The site on this DUF1579 domain-containing protein from Kordiimonadales posed a problem of mixed chemistry. Leucine, alanine and phenylalanine side chains lay among several carboxylates, across helices, strands and loops, so a binder had to cover nonpolar surface without stranding charged groups away from water.

The target sequence was: MRTICLAPAIALFALSAPATAQSAYSCADTPGFHDFDFWLGNWSVTDRATGKHAGENRIEAIEAHCALVETWAGNGGSTGMSLNLYNPVTARWRQVWVSAGGYSIDIEGRLKDGAMVLEGSIFYYGQPAAIPFRGTWSAEADGSVRQYFQQYDAKTSTWNDWFDGRYERVKAVPQP

The starting binder, a nanobody of 112 residues, was: EVQLVESGGGLVQAGGSLRLSCVASGIPVRYAQLAWYRQPPGNERDWVATIFREKLQYADSVKGRFTVSRDNAKNTLYLQMNSLEPEDTATYYCWDIVNDIWGQGTLVTVSS

Predicted complex (target, then binder):
């Protein structure tokens, strides 16, 4: 008895690309993608409530200005990152923040009167419910930024300060 | 790649008017966060005005006399200066705040 093994033929389906678009979409040329540009750069951040240095933050444009990435380094060794994107279909910004501290933030909104105003939720890992959360980044006339975050306390029906930071620009470190 | 070039400075008598221009390249002024600063002779640079989108802010010393505007088609920022005083004598600079780029400045001299 000799078994003949036939190898299955793999049919490669060529995915047809759509016809070449002569005017590929440009985030950099679309006004809404610039709404958060005042936050771009390298920052020294001071906690306004205590007057103490809180950490360093770097905000960079990525994907040809379709999104911003935040990289945070706190003085106590806390870290986090966020992705910030404008959706031109909804005309809204969204931030998703994640931290090794075991929480995330997911907030959405828009630029209003020189300030980015986002609302949504904070999620503490190991807790059963989302907590209402809101943040405002205000572009100041001197080029500084205020980041003001609040968390809702359902027991007291109050918005409590979560972070109130003053951003001051630092010069970029030269790259090798 | 970002460049700012100021022009329109000169000598003007007190009570007169002058319009400064800041022509930008490498950034669209429509979206930029831009400021006017001035440096009086022998002094530090002083803030004059900032524009971001529809938000305009002015130093108290120039409110009601100075007006910032843009021409997006010409990619140009303007400073209209009215009711000029000798204390307005300075080199005027435009500043791209996000990119930290300054123009070379334009001198305004207001004679009494």
């Amino acid at each position: 008895m000799r078994t003949i093994c036939l190898a299955p033929a793999i049919a490669l389906f060529a995915l047809s690309a759509p016809a070449t678009a002569q005017s590929a979409y440009s985030c950099a040329d679309t006004p809404g993608f610039h709404d958060f540009d005042f936050w771009l750069g390298n920052w020294s951040v001071t906690d306004r409530a205590t007057g103490k240095h809180a950490g360093e933050n770097r905000i960079e444009a990525i994907e040809a200005h379709c999104a911003l990435v935040e990289t945070w380094a706190g003085n106590g060794g806390s870290t986090g990152m966020s992705l910030n994107l404008y959706n031109p279909v909804t005309a809204r910004w969204r931030q998703v923040w994640v931290s090794a501290g075991g929480y995330s933030i997911d907030i959405e909104g828009r630029l209003k009167d020189g300030a980015m105003v986002l609302e949504g939720s904070i999620f503490y890992y190991g807790q059963p419910a989302a907590i209402p959360f809101r943040g405002t980044w205000s572009a100041e006339a001197d080029g500084s930024v205020r980041q003001y975050f609040q968390q809702y306390d359902a027991k007291t029906s109050t918005w409590n300060d979560w972070f109130d930071g003053r951003y001051e620009r630092v010069k970029a470190v030269p790259q090798p | 790649e970002v460049q700012l070039v100021e022009s329109g400075g000169g000598l003007v008598q007190a009570g007169g008017s002058l319009r400064l221009s800041c022509v930008a390249s490498g950034i669209p002024v429509r979206y930029a966060q831009l400021a006017w600063y001035r440096q009086p002779p022998g002094n530090e640079r002083d803030w004059v005005a900032t524009i971001f989108r529809e938000k305009l802010q002015y130093a108290d010393s120039v409110k009601g006399r100075f007006t910032v505007s843009r021409d997006n088609a010409k990619n140009t920022l303007y400073l209209q200066m009215n009711s000029l005083e000798p204390e307005d004598t300075a080199t005027y600079y435009c500043w791209d705040i996000v990119n930290d780029i300054w123009g070379q400045g334009t001198l305004v001299t207001v004679s009494s």

All structures and binding outcomes described here were computed predictions, and none was measured experimentally. Residues are numbered sequentially along each chain, without an antibody numbering scheme.

The first candidate carried Asp100Glu in the binder's CDR3 loop, where the aspartate formed a salt bridge with target Lys171. After this replacement, the binder was predicted to hold the target far more loosely than the starting design, which was retained. No reliable binding arrangement emerged. Since the charge was conserved, the length or local conformation of the aspartate may have mattered.

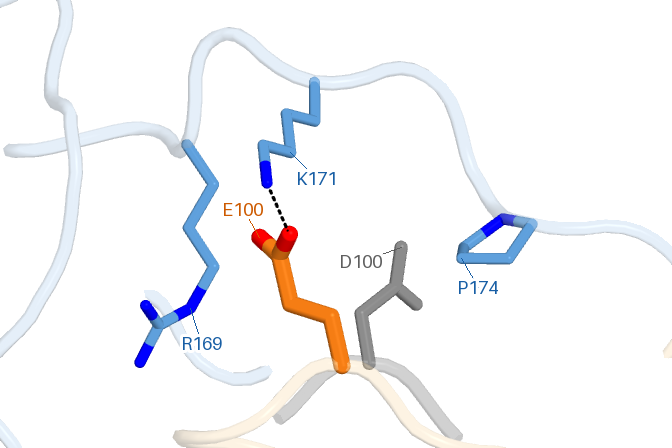
Asp100Glu, with the old side chain in gray, the new one in orange, and target Arg169, Lys171 and Pro174 in blue. These views use one predicted model apiece and draw its polar contacts as dashes; the text follows the consensus of the predictions, so the two can differ.

Ile97Tyr, also in CDR3, replaced a side chain that rested against target Gly143. Predicted binding worsened sharply, and the candidate was dropped. The binder could not be placed with confidence, perhaps because the larger aromatic ring lacked room so near the target backbone.

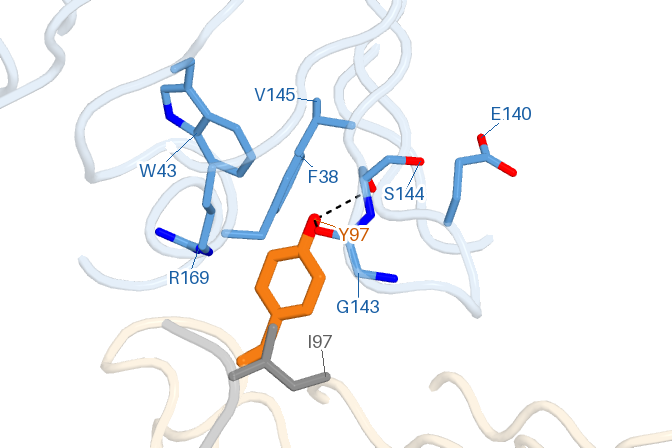
Ile97Tyr, shown with target residues including Phe38, Gly143 and Arg169.

Leu56Ile altered a CDR2 residue that had no persistent contact with the target. The modelled complex bound more tightly than the starting one, and this candidate became the best design so far. Isoleucine made no lasting contact either, so the contacts did not explain the gain, although its β-branched side chain may have steadied the neighbouring binder residues.

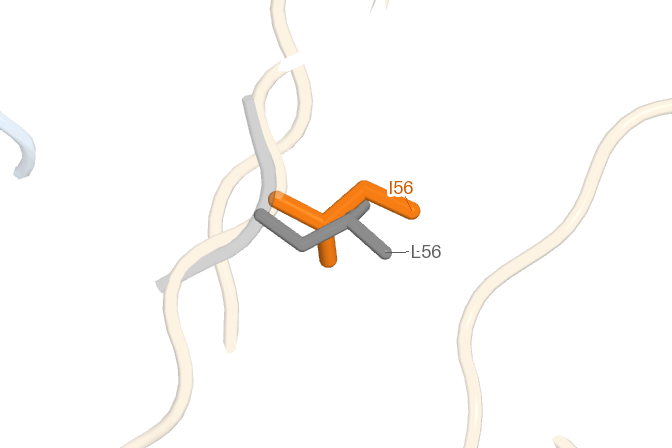
Leu56Ile, with no target residue near enough to be drawn.

Arg53Ser replaced a CDR2 arginine that formed a salt bridge with target Asp35 and a hydrogen bond to the backbone of target Pro31. Compared with the best design so far, this candidate showed a large loss of predicted affinity and was set aside. No dependable complex was obtained. Serine, short and uncharged, probably could maintain neither interaction.

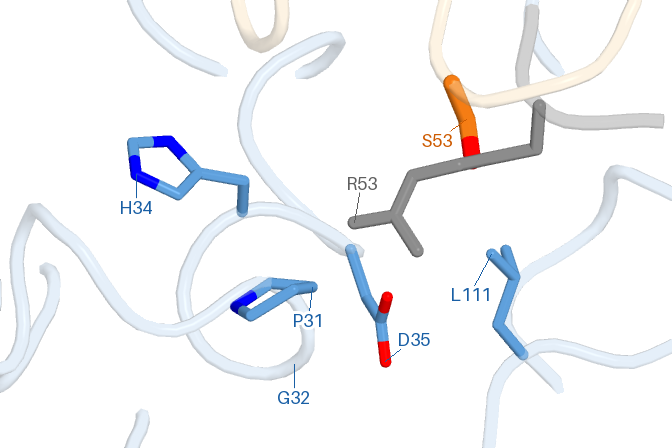
Arg53Ser beside target Pro31, His34, Asp35 and Leu111.

Ile97Tyr was then tried on the design containing Ile56, in which binder Ile97 only grazed target Ala141, Gly143 and Arg169. The replacement greatly decreased computed affinity and was not kept. The binder again lacked a credible placement, suggesting that light contact did not imply spare room.

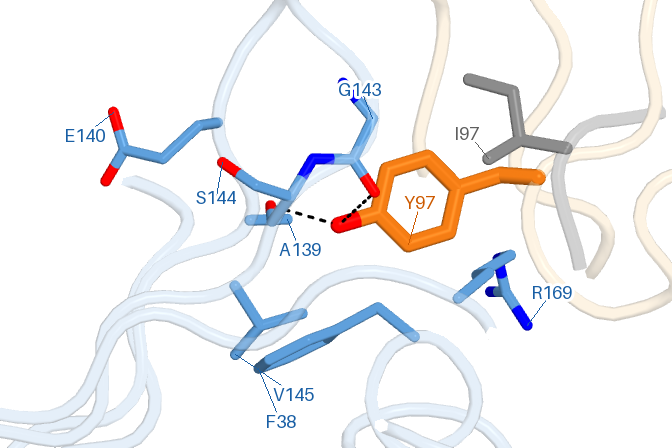
Ile97Tyr among target residues including Glu140, Gly143 and Arg169.

Gln33Phe, in CDR1, replaced a residue that was hydrogen-bonded to the backbone of target Glu140. In a word, the prediction was worse, and glutamine stayed. The new ring lay against target Phe38, Ala139 and Gly143, but the hydrogen bond was gone and binder Phe52 lost its contact with target Ala139. The added nonpolar contact apparently did not repay these losses.

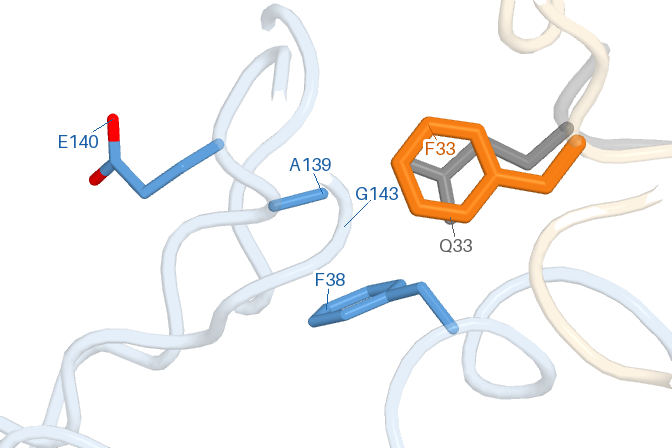
Gln33Phe with target Phe38, Ala139, Glu140 and Gly143.

Pro28Arg changed a CDR1 residue with no stable contact across the interface. The resulting binder was expected to grip the target more tightly than the best design so far, and Arg28 was carried forward with Ile56. The arginine found no regular partner on the target. Altered loop flexibility or distant attraction to the acidic site was possible, but the contacts established neither.

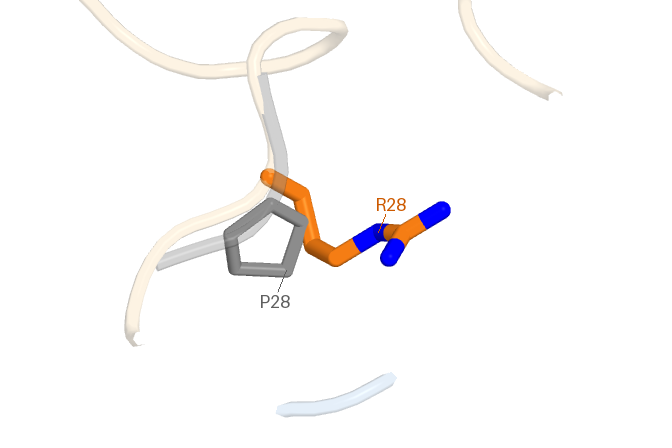
Pro28Arg, with no target residue within drawing distance.

Arg53Glu reversed the charge of the binder residue that engaged target Asp35 and the backbone of target Pro31. Modelled binding deteriorated severely, and arginine was retained. No trustworthy arrangement was found, consistent with a salt bridge giving way to repulsion between carboxylates.

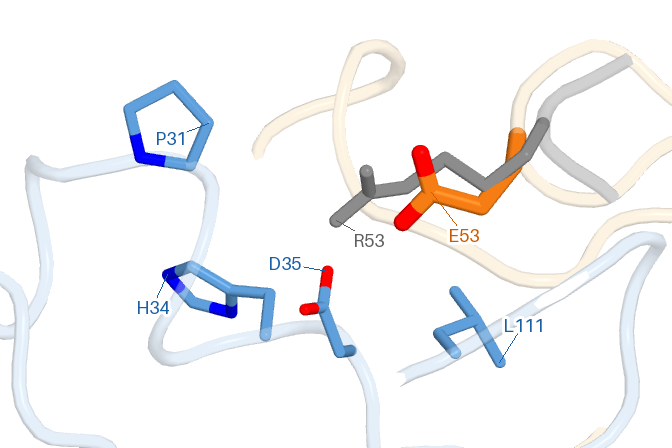
Arg53Glu near target Pro31, His34, Asp35 and Leu111.

Phe52Ile replaced the CDR2 ring that covered target Phe38, Leu111, Gly114 and Ala139. The complex was predicted to bind far less tightly than the best design so far, and the candidate was discarded. Its binding geometry was uncertain. Isoleucine, though hydrophobic, probably could not span this patch as the broad ring had.

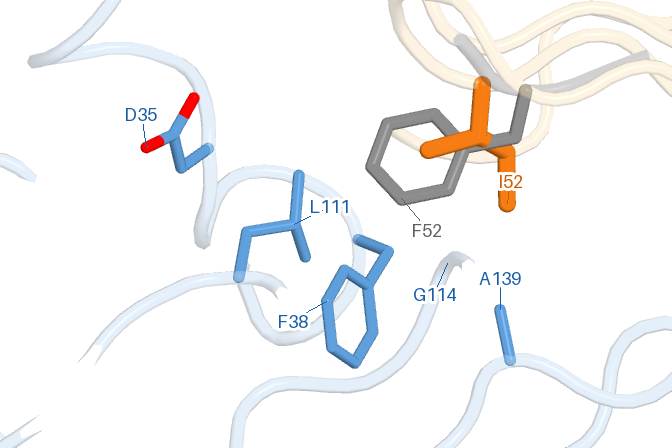
Phe52Ile with target Phe38, Leu111, Gly114 and Ala139.

Asp100Ser returned to the CDR3 aspartate, which by this stage had no sustained target contact. Relative to the best design so far, the candidate showed a steep loss of computed affinity and was rejected. It yielded no reliable complex, a result the contacts did not explain. Taken with Asp100Glu, it suggested that aspartate might support the shape of the loop.

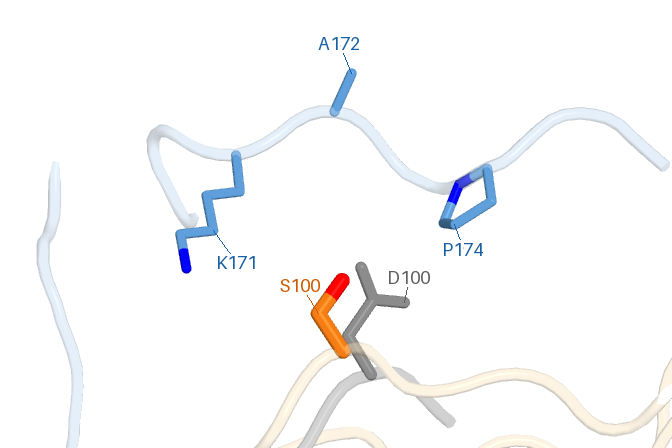
Asp100Ser beside target Lys171, Ala172 and Pro174.

Phe52Leu put another aliphatic residue in place of the ring lying on target Phe38, Leu111, Gly114 and Ala139. The change greatly reduced predicted affinity, so phenylalanine remained. The binder's position was again unresolved, which strengthened the inference that this patch called for the size or flatness of a ring.

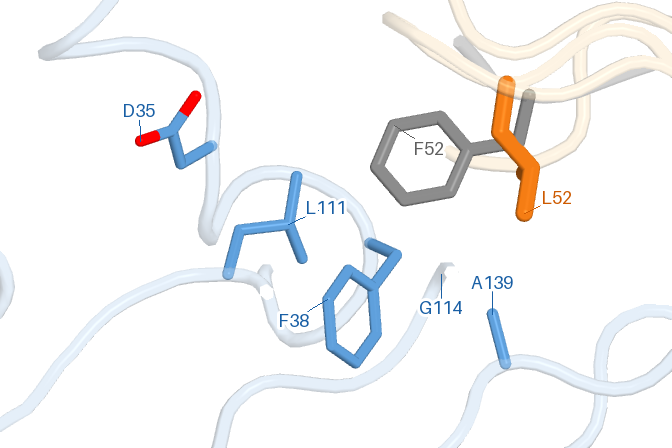
Phe52Leu near target Phe38, Leu111, Gly114 and Ala139.

Arg53Phe introduced an aromatic side chain where arginine had bonded to target Asp35 and the target backbone at Pro31. The computed verdict was far worse, and the replacement was abandoned. No convincing bound structure resulted, so bulk seemed to be no substitute for charge and hydrogen bonding.

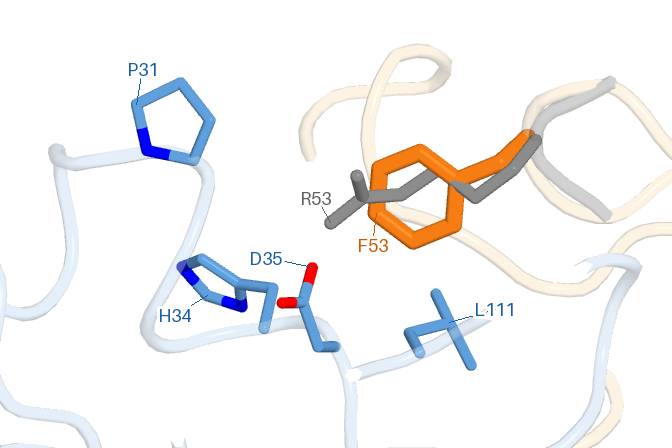
Arg53Phe with target Pro31, His34, Asp35 and Leu111.

Gln33Phe was repeated with Arg28 present, again replacing the hydrogen-bond partner of the target Glu140 backbone. The binder was predicted to hold on more loosely than the best design so far, which stood. As before, the ring met target Phe38, Ala139 and Gly143, while binder Phe52 parted from target Ala139. Binder Lys55 gained contact with target Asp113 and Gly114, but this apparently could not offset the lost hydrogen bond and disturbed packing.

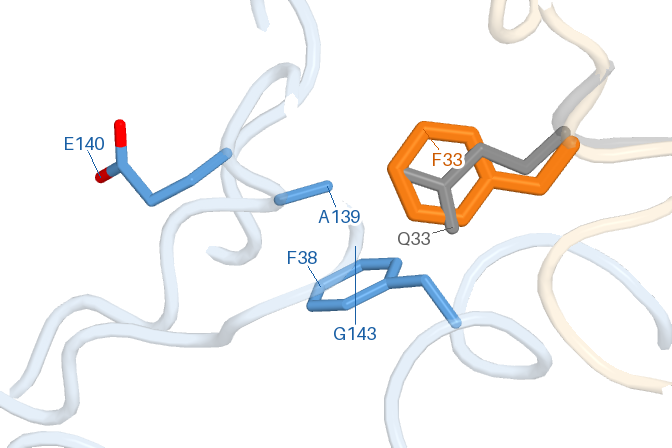
Gln33Phe beside target Phe38, Ala139, Glu140 and Gly143.

Arg53Lys exchanged one basic residue for another at the position bonded to target Asp35 and Pro31. Predicted binding held at about the same level, and arginine was kept. Lysine preserved both the salt bridge and the backbone hydrogen bond, and also lay against target Asp35 and Leu111. Elsewhere, binder Tyr31 and Lys55 gained hydrogen bonds to the target backbone at Asp29 and Asp113, respectively, while binder Gln57 lost contact with target Ala141. Set against serine, glutamate and phenylalanine, lysine pointed to a positive charge on a long side chain as the likely requirement.

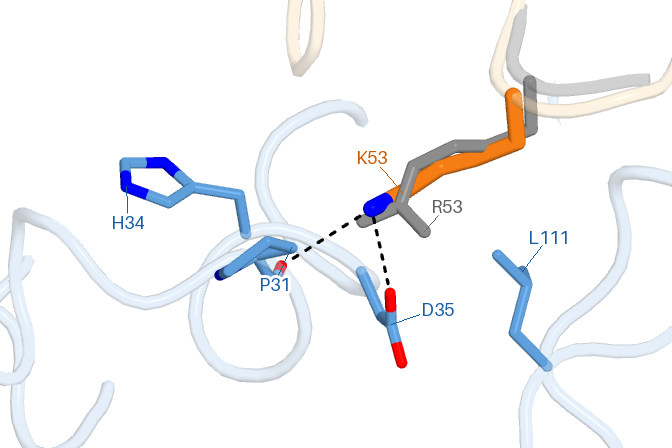
Arg53Lys alongside target Pro31, His34, Asp35 and Leu111.

Thr50Leu replaced a CDR2 threonine that touched target Ala141 and was hydrogen-bonded to its backbone. The modelled complex bound much less tightly than the best design so far, and the candidate was not pursued. No well-defined interface remained. Leucine has no hydroxyl and is larger, so a lost hydrogen bond, crowding or both may have been responsible.

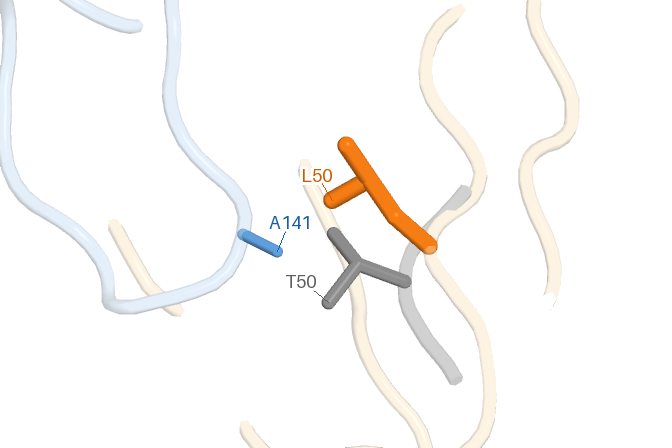
Thr50Leu next to target Ala141.

Arg30Glu reversed the charge of a CDR1 residue that leaned on target Pro31. Compared with the best design so far, this candidate showed a large gain in predicted affinity and was adopted. Glutamate leaned on the same proline, so the contact itself did not account for the gain. Nor did net charge, since the site was acidic. A better local charge balance with binder Arg28 was one untested possibility.

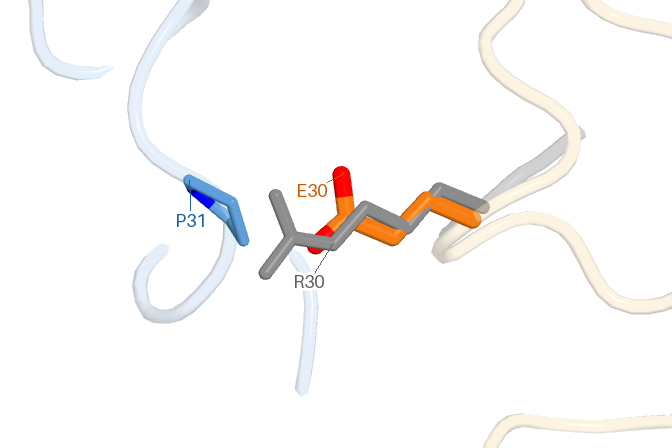
Arg30Glu next to target Pro31.

The best design overall combined Leu56Ile, Pro28Arg and Arg30Glu. It was predicted to bind far better than the starting nanobody, and its interface was modelled with confidence.

Its sequence was: EVQLVESGGGLVQAGGSLRLSCVASGIRVEYAQLAWYRQPPGNERDWVATIFREKIQYADSVKGRFTVSRDNAKNTLYLQMNSLEPEDTATYYCWDIVNDIWGQGTLVTVSS

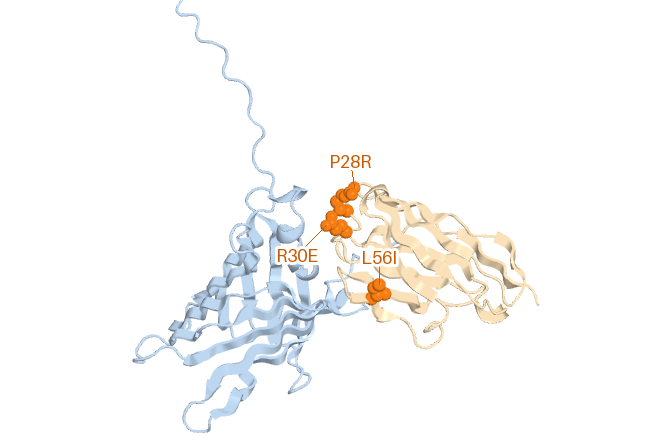
The whole final complex, with the target in pale blue, the binder in pale orange and the side chains that differ from the start as orange spheres.

Taken together, the predictions favored an interface centred on the binder's CDR2, with an aromatic ring at position 52 over target Phe38, Leu111, Gly114 and Ala139, and arginine or lysine at position 53 opposite target Asp35. They also favored polar side chains able to bond to the target backbone, with binder Thr50 meeting target Ala141 and binder Gln33 meeting target Glu140. Binder Tyr31, Trp47, Lys55, Gln57 and Val98 supplied further contact but were never varied.

The predicted gains came from outside this core, through isoleucine at binder position 56, arginine at 28 and glutamate at 30, none of which acquired a new target contact. The predictions weighed against aliphatic replacements for binder Phe52, loss of the positive charge at 53, larger nonpolar residues at 33 and 50, tyrosine in place of Ile97, and glutamate or serine in place of Asp100.